The target was elongation factor P from the Microgenomates group.

Target sequence: MEKTKATQLKKGNILQLDGAVWVVVSSERNFRGRGAGSVTIKMRNVKTGASVSRNYRSDELFELMQTQTLPLQYLYKTGESLFFMNPLDYEQYELAAELVGDLAKYLKEEQTVHVMMYENTPLSIIPPKSVRLKVTAAEDAVKGDTTGNAKKPVTLETGATIMAPLFIKPGEEIIVNAETGEYVERANN

Starting nanobody sequence: EVQLVESGGGLVEAGGSLRLSCVASGLTLDDAIVAWFRQVPGQEREFVSHITLSGDKTYYADSVKGRFTISRDNAKNAMYLQMNELKPDDTAVYYCAAKIPSGYNRGVYSNMEFWGQGTQVTVSS

The predicted pose of the binder on its target:
Amino acid sequence: MEKTKATQLKKGNILQLDGAVWVVVSSERNFRGRGAGSVTIKMRNVKTGASVSRNYRSDELFELMQTQTLPLQYLYKTGESLFFMNPLDYEQYELAAELVGDLAKYLKEEQTVHVMMYENTPLSIIPPKSVRLKVTAAEDAVKGDTTGNAKKPVTLETGATIMAPLFIKPGEEIIVNAETGEYVERANN
Amino acid sequence: EVQLVESGGGLVEAGGSLRLSCVASGLTLDDAIVAWFRQVPGQEREFVSHITLSGDKTYYADSVKGRFTISRDNAKNAMYLQMNELKPDDTAVYYCAAKIPSGYNRGVYSNMEFWGQGTQVTVSS
């Protein structure tokens, strides 16, 4: 059975700890000028939804659970949950909005999203590196801003606002970094 | 106490139509995930149709697509299933079911909280 050091834990890893199964929400390494560092792990209980934050030695070992990934169709969001459907058997899955976080700003309805599963329980979304989204509003560029690096706010089809180059027009599709919310490039094809 | 009450079943000749109703008390249907299921004795319950929480999208099992229409009337706290072009294979007990969004990571249909008692639909040839 393989074990993983605390320093190697990442968001989305699934741990068996203290008789329960947890999903890692975030990890943060802590350094002091001497000795071994530590890692602060925020994690969420799969069954109860409770979140805890615990500090571990950098060399602490954890047992990772095996998971599988399903391609699911994103349906809609409520105030506290996002809903996904398996298009093959119509089963639906509810994921806590807290766990999805800011990524929800860049998901459009009907989009295929990969979801990590432990048995029949959805655990987390596997974030896409980038997403293709249509710009629904942008002001015309003002002539005279000639630095070449100027950006303007644009509104995406999901309702989110990001900064994009001045040449971006409504109706264009663009590629957005789903983790940072930053413009990457125009979608040419 | 939450109750879901189905009605509108009965005997109908093949090619005919029926309209099922599900009226809720103790919960507001537009706050819940709602769906229709059906079951033939000795077989597992199967998904028939779902309408989204907002009411703007509908989903159907392949076997009923194009013939059945799900709808919801929030003022009456009711969900409906219009069944047209009925076939003998549609014979089953039809159930409405509901679940309140939980804010937790869960399978939805495997965790349906509320079920009606069912209404029999029988389609004769």

All structures and binding outcomes here are predictions drawn from a modelled interface, and none was measured.

## Variant 1: Y109F

The binder's Tyr109, in CDR3, lay against target Tyr90, Glu91 and Gln92 and hydrogen-bonded to Gln92. In the model, Y109F appeared to improve binding to the target.

Phe109 kept the packing and a backbone hydrogen bond to Glu91 but gave up the bond to Gln92. Elsewhere, binder Lys57 settled against target Glu110, and binder Lys99 lost its salt bridge to target Glu94. The ring, rather than its hydroxyl, was probably the useful part. This variant became the parent.

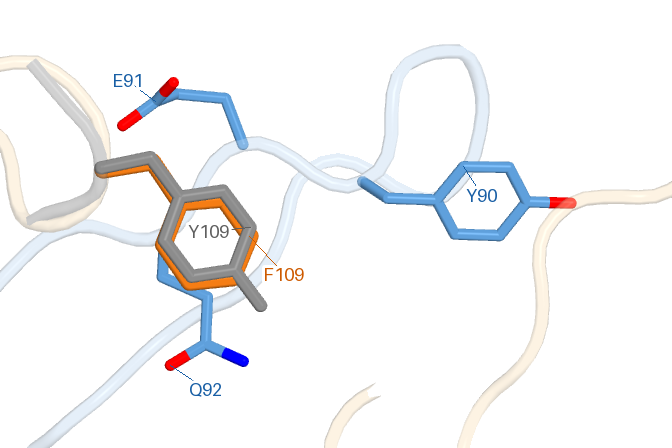
Y109F beside target Tyr90, Glu91 and Gln92, with the old side chain gray, the new one orange and target residues blue. Each close-up shows one of several predicted models, with close polar atoms joined by dashes; the discussion ignores those that don't recur across predictions.

## Variant 2: Y104V and F109Y

In the parent's CDR3, Tyr104 only grazed the target, while Phe109 rested on target Tyr90, Glu91 and Gln92. Note: Y104V with F109Y was expected to leave the complex about as stable as before.

Val104 touched target Gly49, Tyr109 regained its bond to Gln92, and the binder's Lys99 salt bridge returned. Since tyrosine had been the poorer choice at 109, valine at 104 may have offset its cost. The parent was kept.

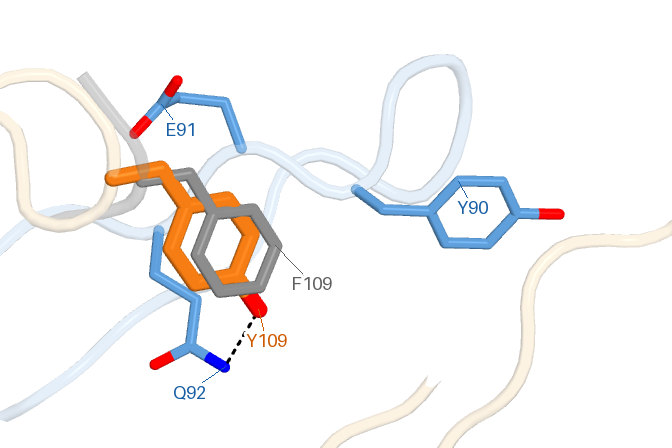
F109Y beside target Tyr90, Glu91 and Gln92.

## Variant 3: G103Q

The backbone of CDR3 Gly103 hydrogen-bonded to target Ser81 and Glu94. Bottom line on G103Q: poorer predicted binding.

Gln103 lost those bonds and made only glancing contact. Binder Pro101 also left target Phe83, and binder Lys57 let go of target Glu110. The long polar side chain may have unseated this stretch of the loop. The edit was dropped.

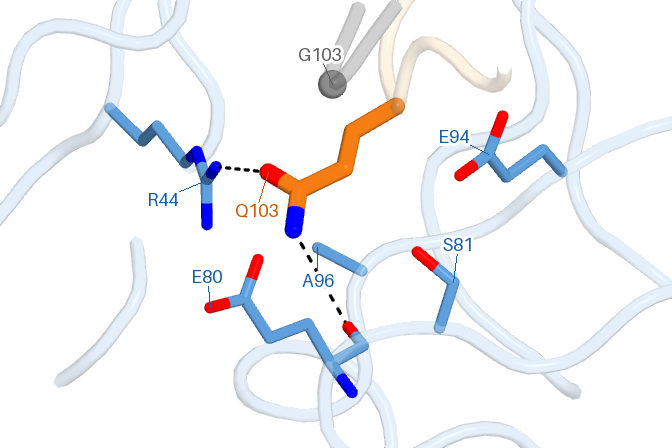
G103Q, with the old binder laid onto the new pose, near target Arg44, Glu80, Ser81, Glu94 and Ala96.

## Variant 4: P101R, F109W and S110N

In CDR3, Pro101 rested on target Phe83, Phe109 lay along target Tyr90 to Gln92, and Ser110 hydrogen-bonded to target Asn120. With P101R, F109W and S110N engineered in, the target was predicted to find this binder a far looser partner.

The model could not place the binder reliably, so no new contacts could be read. All three side chains grew, making crowding plausible, but no single edit could be blamed. None was retained.

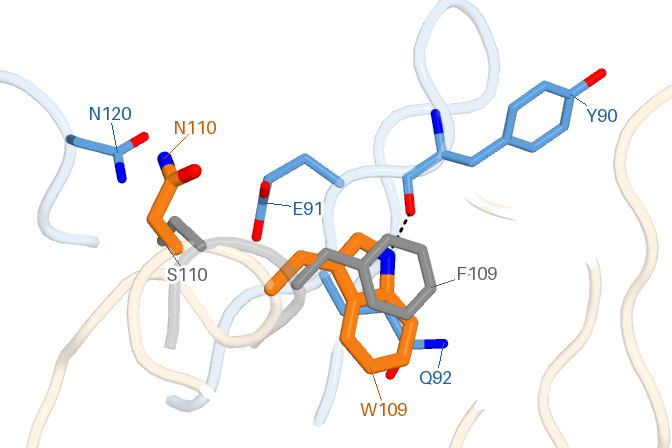
F109W and S110N beside target Tyr90, Glu91, Gln92 and Asn120.

## Variant 5: F109R and S110D

These edits put charges in place of the binder's Phe109, which covered target Tyr90 to Gln92, and Ser110, which bonded to target Asn120. In the model, F109R with S110D appeared to impair binding severely.

No dependable arrangement of the complex emerged. Losing the aromatic ring, or bringing a carboxylate near target Glu91, could have been responsible. The parent stood.

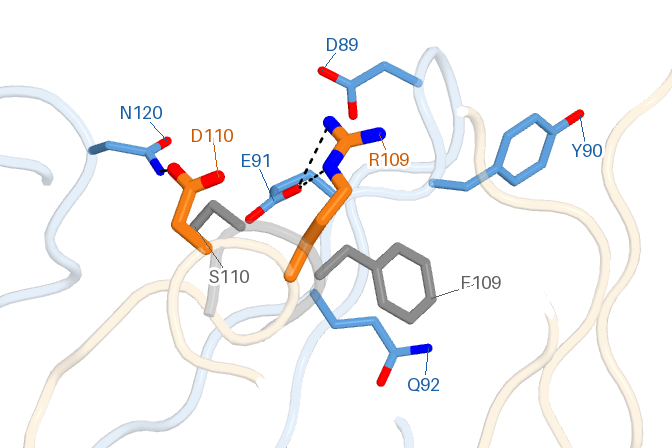
F109R and S110D beside target Asp89, Tyr90, Glu91, Gln92 and Asn120.

## Variant 6: Y104F and V108A

CDR3 Tyr104 had little contact, whereas Val108 nestled among target Phe83, Gln92, Tyr93 and Glu94. Note: Y104F with V108A was expected to weaken the complex.

Phe104 reached target Lys47. Ala108 kept its backbone pairing with Gln92 but no longer packed against Phe83, Tyr93 or Glu94, and binder Lys57 lost its salt bridge to target Glu110. An underfilled site at 108 was a reasonable explanation, although the edits were not separated. Both were discarded.

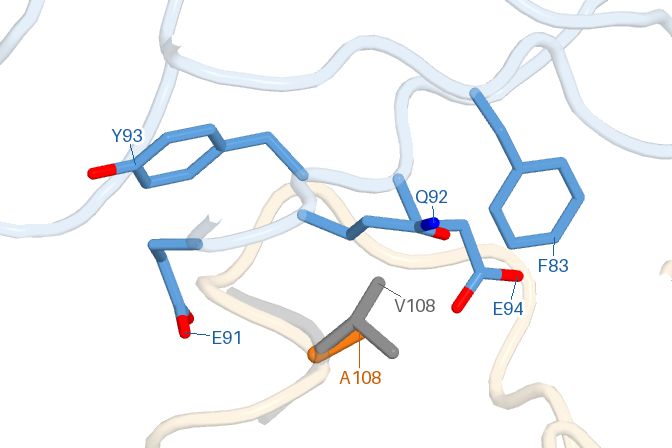
V108A among target Phe83, Glu91, Gln92, Tyr93 and Glu94.

## Variant 7: K99R, N105V and G107Y

CDR3 Lys99 and Gly107 only brushed the target. Asn105 lay against target Leu95 and Pro122 and hydrogen-bonded to the backbone of Ala96, Pro122 and Leu123. Bottom line on K99R, N105V and G107Y: much poorer predicted binding.

The binder's position was too uncertain to assign contacts. Valine cannot reproduce an amide's hydrogen bonds, which may have mattered, but the other edits could also have contributed. The parent remained.

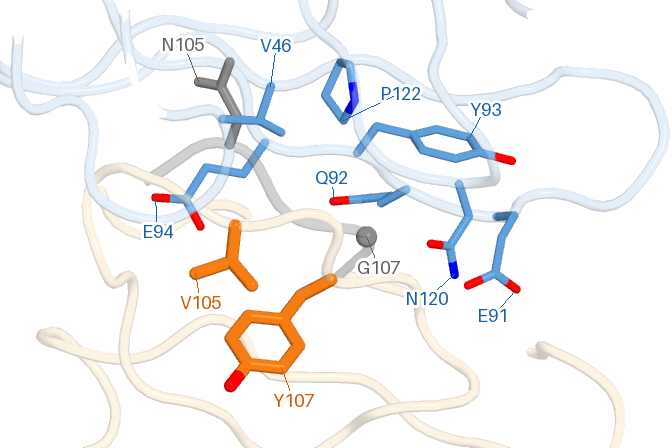
N105V and G107Y near target Val46, Glu91 to Glu94, Asn120 and Pro122.

## Variant 8: P101K

The ring of CDR3 Pro101 sat against target Phe83. With P101K engineered in, the target was expected to find the binder a looser partner.

Lys101 left Phe83 and only skimmed target Glu94, forming no salt bridge. Binder Tyr104 picked up target Thr48, but in CDR2, His50 lost its hydrogen bond to target Gln92, and Lys57 and Tyr59 lost packing on target Glu110 and Met85, respectively. Proline probably supplied both a nonpolar contact and a useful restraint on the loop, and it was kept.

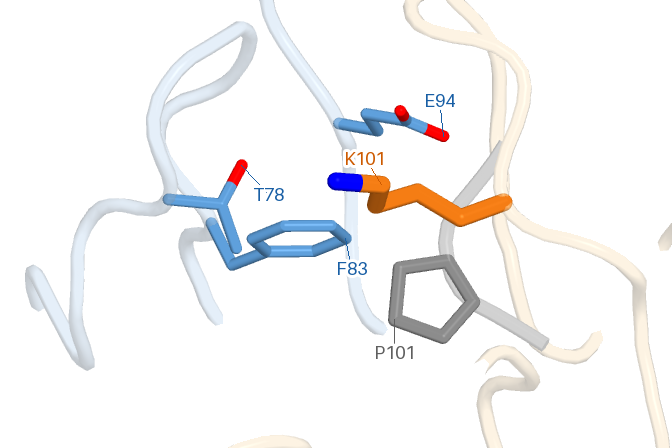
P101K near target Thr78, Phe83 and Glu94.

## Variant 9: G103N and R106F

Both CDR3 residues engaged through their backbones, Gly103 with target Ser81 and Glu94, and Arg106 with Glu94. G103N with R106F appeared to impair modelled binding.

The bonds to Glu94 survived, but the one to Ser81 did not. Binder Lys57 and Tyr59 also came away from target Glu110 and Met85. The resemblance to G103Q suggested that an amide side chain fitted poorly at 103, though Phe106 could not be cleared. Neither edit was carried forward.

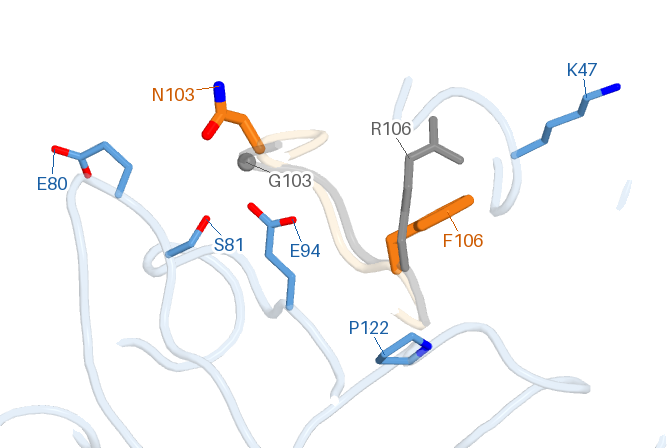
R106F and G103N near target Lys47, Glu80, Ser81, Glu94 and Pro122.

## Variant 10: S102D and Y104V

CDR3 Ser102 hydrogen-bonded to target Glu94 through both backbone and side chain, while Tyr104 was scarcely engaged. Note: S102D with Y104V was expected to strengthen the complex.

Val104 packed against target Lys47. Asp102 kept the backbone bond but placed a like charge beside Glu94, normally a cost. Binder Lys99 regained its salt bridge to Glu94 and binder Ser110 bonded to target Glu91, while bonds to target Ser81 and Leu123 were lost. Variant 2 had hinted that Val104 could help, but the contacts did not show why Asp102 was tolerated. The pair entered the parent.

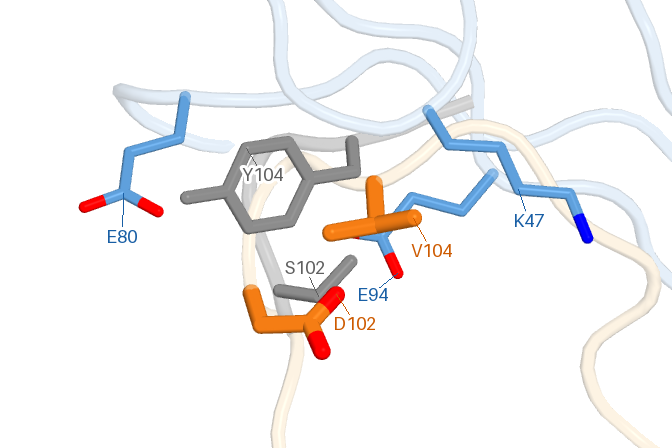
S102D and Y104V near target Lys47, Glu80 and Glu94.

## Variant 11: N105G

In the new parent, CDR3 Asn105 lay on target Leu95 and Pro122 and bonded to the backbone of Ala96 and Pro122. Bottom line on N105G: poorer predicted binding.

Glycine lost these interactions. Binder Arg106 and Lys99 also lost their links to target Glu94, and binder Val108 left target Phe83. New contacts elsewhere, with target Phe83 and Arg44, did not compensate. The asparagine likely anchored the surrounding loop, and it stayed.

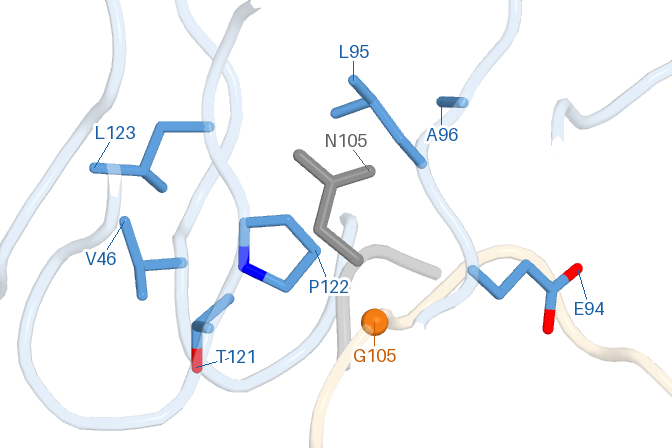
N105G near target Glu94, Leu95, Ala96, Pro122 and Leu123.

## Variant 12: P101A, N105T and V108L

CDR3 Pro101 and Val108 both touched target Phe83, and Asn105 held the target backbone at Ala96 and Pro122. With P101A, N105T and V108L built in, the target was predicted to find the binder a much looser partner.

Ala101 lost Phe83, Thr105 kept its packing but lost the bond to Pro122, and Leu108 retained valine's contacts. Binder Lys99 and Asp102 lost their bonds to target Glu94, as did binder Ser110 to target Asn120. Several modest changes in shape may have added up. All three edits were dropped.

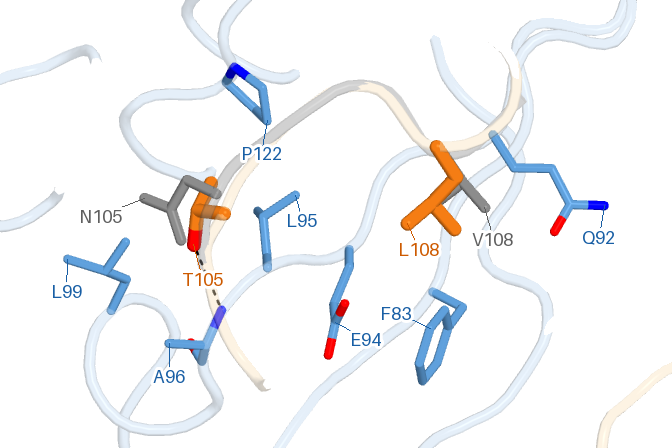
N105T and V108L near target Phe83, Gln92, Glu94, Leu95, Ala96 and Pro122.

## Variant 13: I33V and P101N

Ile33 in CDR1 and Pro101 in CDR3 both leaned on target Phe83. In the model, I33V with P101N appeared to impair binding.

Val33 still reached Phe83, but Asn101 exchanged that contact for a hydrogen bond to target Thr78. Binder Asp102 lost its backbone bond to target Glu94, while binder Gly103 gained one to target Arg44. Given P101K, the missing proline was the likelier cause. The parent was unchanged.

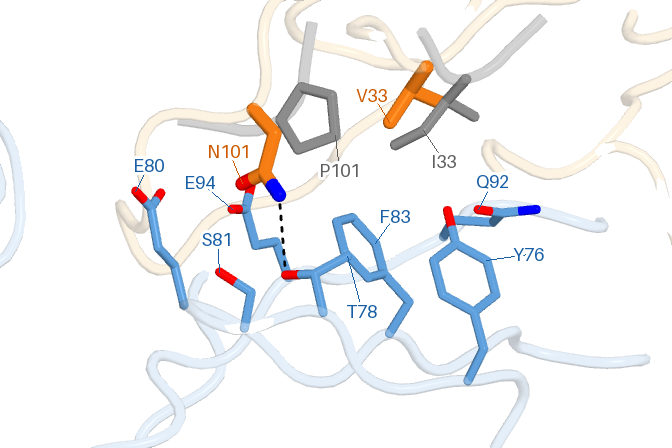
P101N and I33V near target Tyr76, Thr78, Phe83 and Glu94.

## Variant 14: K57E

Lys57, in CDR2, formed salt bridges with target Glu109 and Glu110. Note: K57E was expected to weaken the complex.

Glu57 lost the bridges and set a negative charge near target Glu109. Binder Leu53 gained contact with target Thr78, but binder Asn105 loosened its hold on target Leu95 and Pro122. Turning attraction into repulsion at this acidic patch was the likely cost. Lysine was kept.

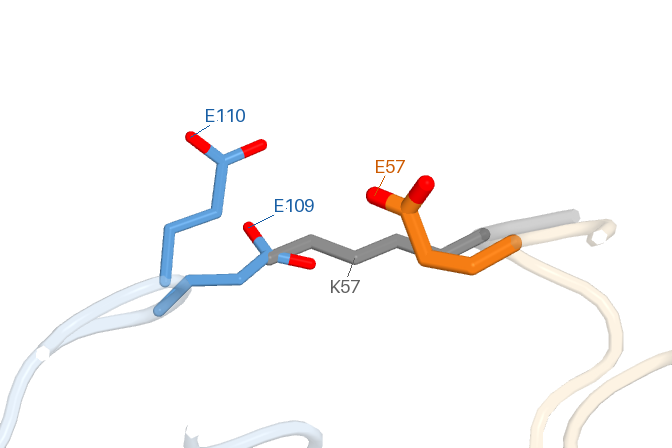
K57E beside target Glu109 and Glu110.

## Variant 15: I33V, R106G and G107R

CDR1 Ile33 touched target Phe83, while CDR3 Arg106 and Gly107 paired backbone to backbone with target Glu94 and Asn120, respectively. Bottom line on I33V, R106G and G107R: improved predicted binding.

Val33 and Gly106 preserved the old contacts. Arg107 traded the backbone bond for packing along target Glu91, Tyr93 and Asn120. Binder Gly103 gained a bond to target Arg44, while binder Lys99 lost its salt bridge and Ser110 its bond to Asn120. The added surface at 107 or flexibility at 106 may have helped, but no edit was isolated. All three entered the parent.

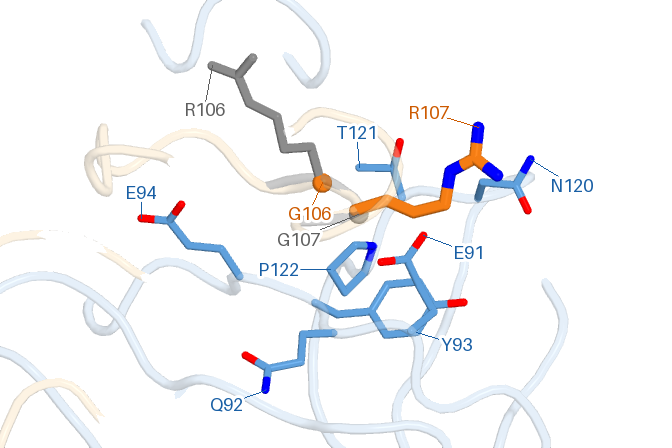
R106G and G107R near target Glu91 to Glu94 and Asn120 to Pro122.

## Variant 16: G103A

The backbone of CDR3 Gly103 now bonded to target Arg44 and Glu94. With G103A engineered in, the target was predicted to find the binder an essentially unchanged partner.

Ala103 kept those bonds, added one to target Ser81 and touched target Glu80, and the binder's Lys99 salt bridge returned. A methyl group seemed to fit, though the extra contacts brought no clear gain. The parent kept glycine.

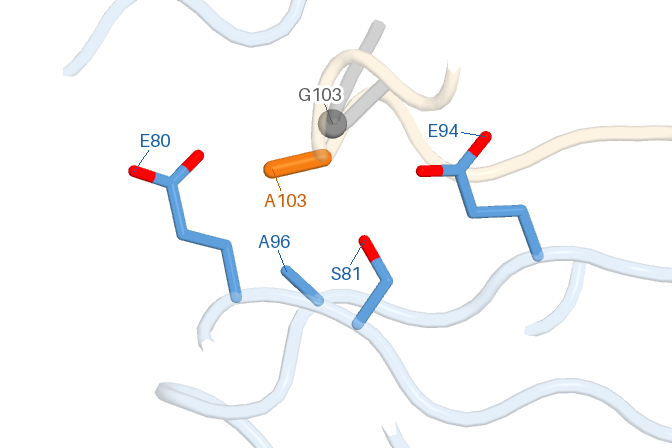
G103A near target Glu80, Ser81, Glu94 and Ala96.

## Variant 17: G103V

This edit put a branched side chain at binder Gly103, whose backbone held target Arg44 and Glu94. G103V appeared to have little effect on modelled binding.

Val103 maintained those bonds and lay against target Glu80 and Ala96. Compact nonpolar groups may suit this position better than amides, although glutamine and asparagine were tried in an earlier parent. The edit was not adopted.

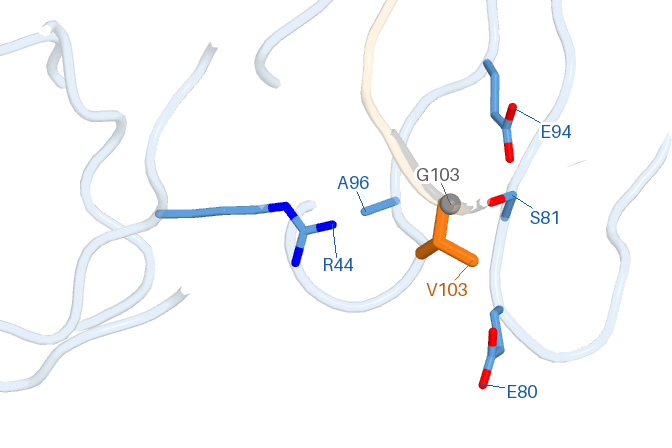
G103V near target Arg44, Glu80, Ser81, Glu94 and Ala96.

## Variant 18: R107L

CDR3 Arg107 stretched along target Glu91, Tyr93 and Asn120. Note: R107L was expected to leave the strength of the complex about the same.

Leu107 packed against the same residues, suggesting that arginine contributed through its hydrocarbon stem more than its charge. The parent was retained.

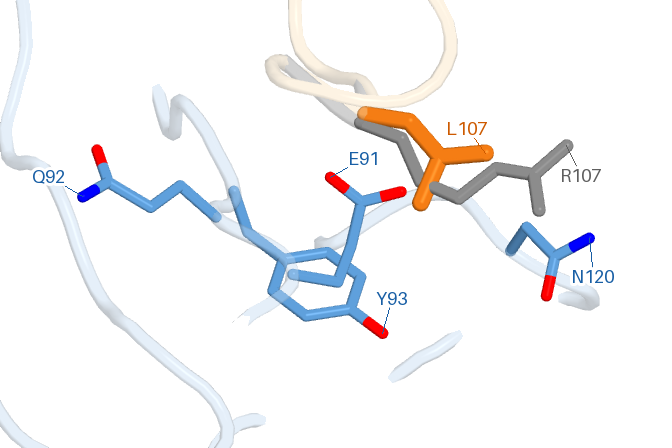
R107L beside target Glu91, Gln92, Tyr93 and Asn120.

## Final design

Variant 15 was the best design, carrying I33V, S102D, Y104V, R106G, G107R and Y109F. It was predicted to bind far better than the starting nanobody, with moderate confidence in the modelled interface.

Final sequence: EVQLVESGGGLVEAGGSLRLSCVASGLTLDDAVVAWFRQVPGQEREFVSHITLSGDKTYYADSVKGRFTISRDNAKNAMYLQMNELKPDDTAVYYCAAKIPDGVNGRVFSNMEFWGQGTQVTVSS

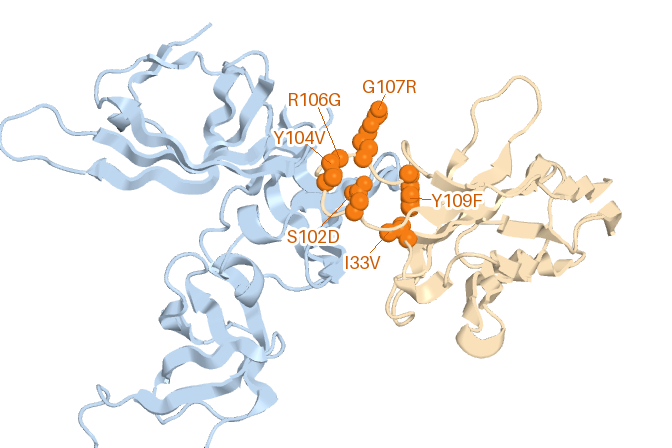
The final complex, with the target pale blue, the binder pale orange and side chains that differ from the start as orange spheres.

## What the target wanted

The predictions favored a CDR3 whose backbone hydrogen-bonded along the target strand from Glu91 to Glu94, held by closely fitting side chains. These were proline at 101 and valine at 108 against target Phe83, asparagine at 105 reaching the target backbone at Ala96 and Pro122, and phenylalanine at 109 over target Tyr90 to Gln92.

Outside CDR3, they favored a positive charge at binder position 57, facing target Glu109 and Glu110. Binder Val33 also touched target Phe83. The binder's Phe47, His50, Thr52, Leu53, Tyr59, Ala61 and Asp62 made further contacts but were never varied.

There was more latitude at binder position 103, which accepted glycine, alanine or valine, and at 107, where leucine matched arginine. Position 106 made its contact without a side chain, and Asp102 with Val104 was favored as a pair.

The predictions disfavored replacing the binder's Pro101 or Asn105, reversing the charge at 57, or putting glutamine at 103. Resizing Val108 and placing bulkier or charged residues at 109 and 110 also accompanied weaker predicted binding, though these were tried only in combinations.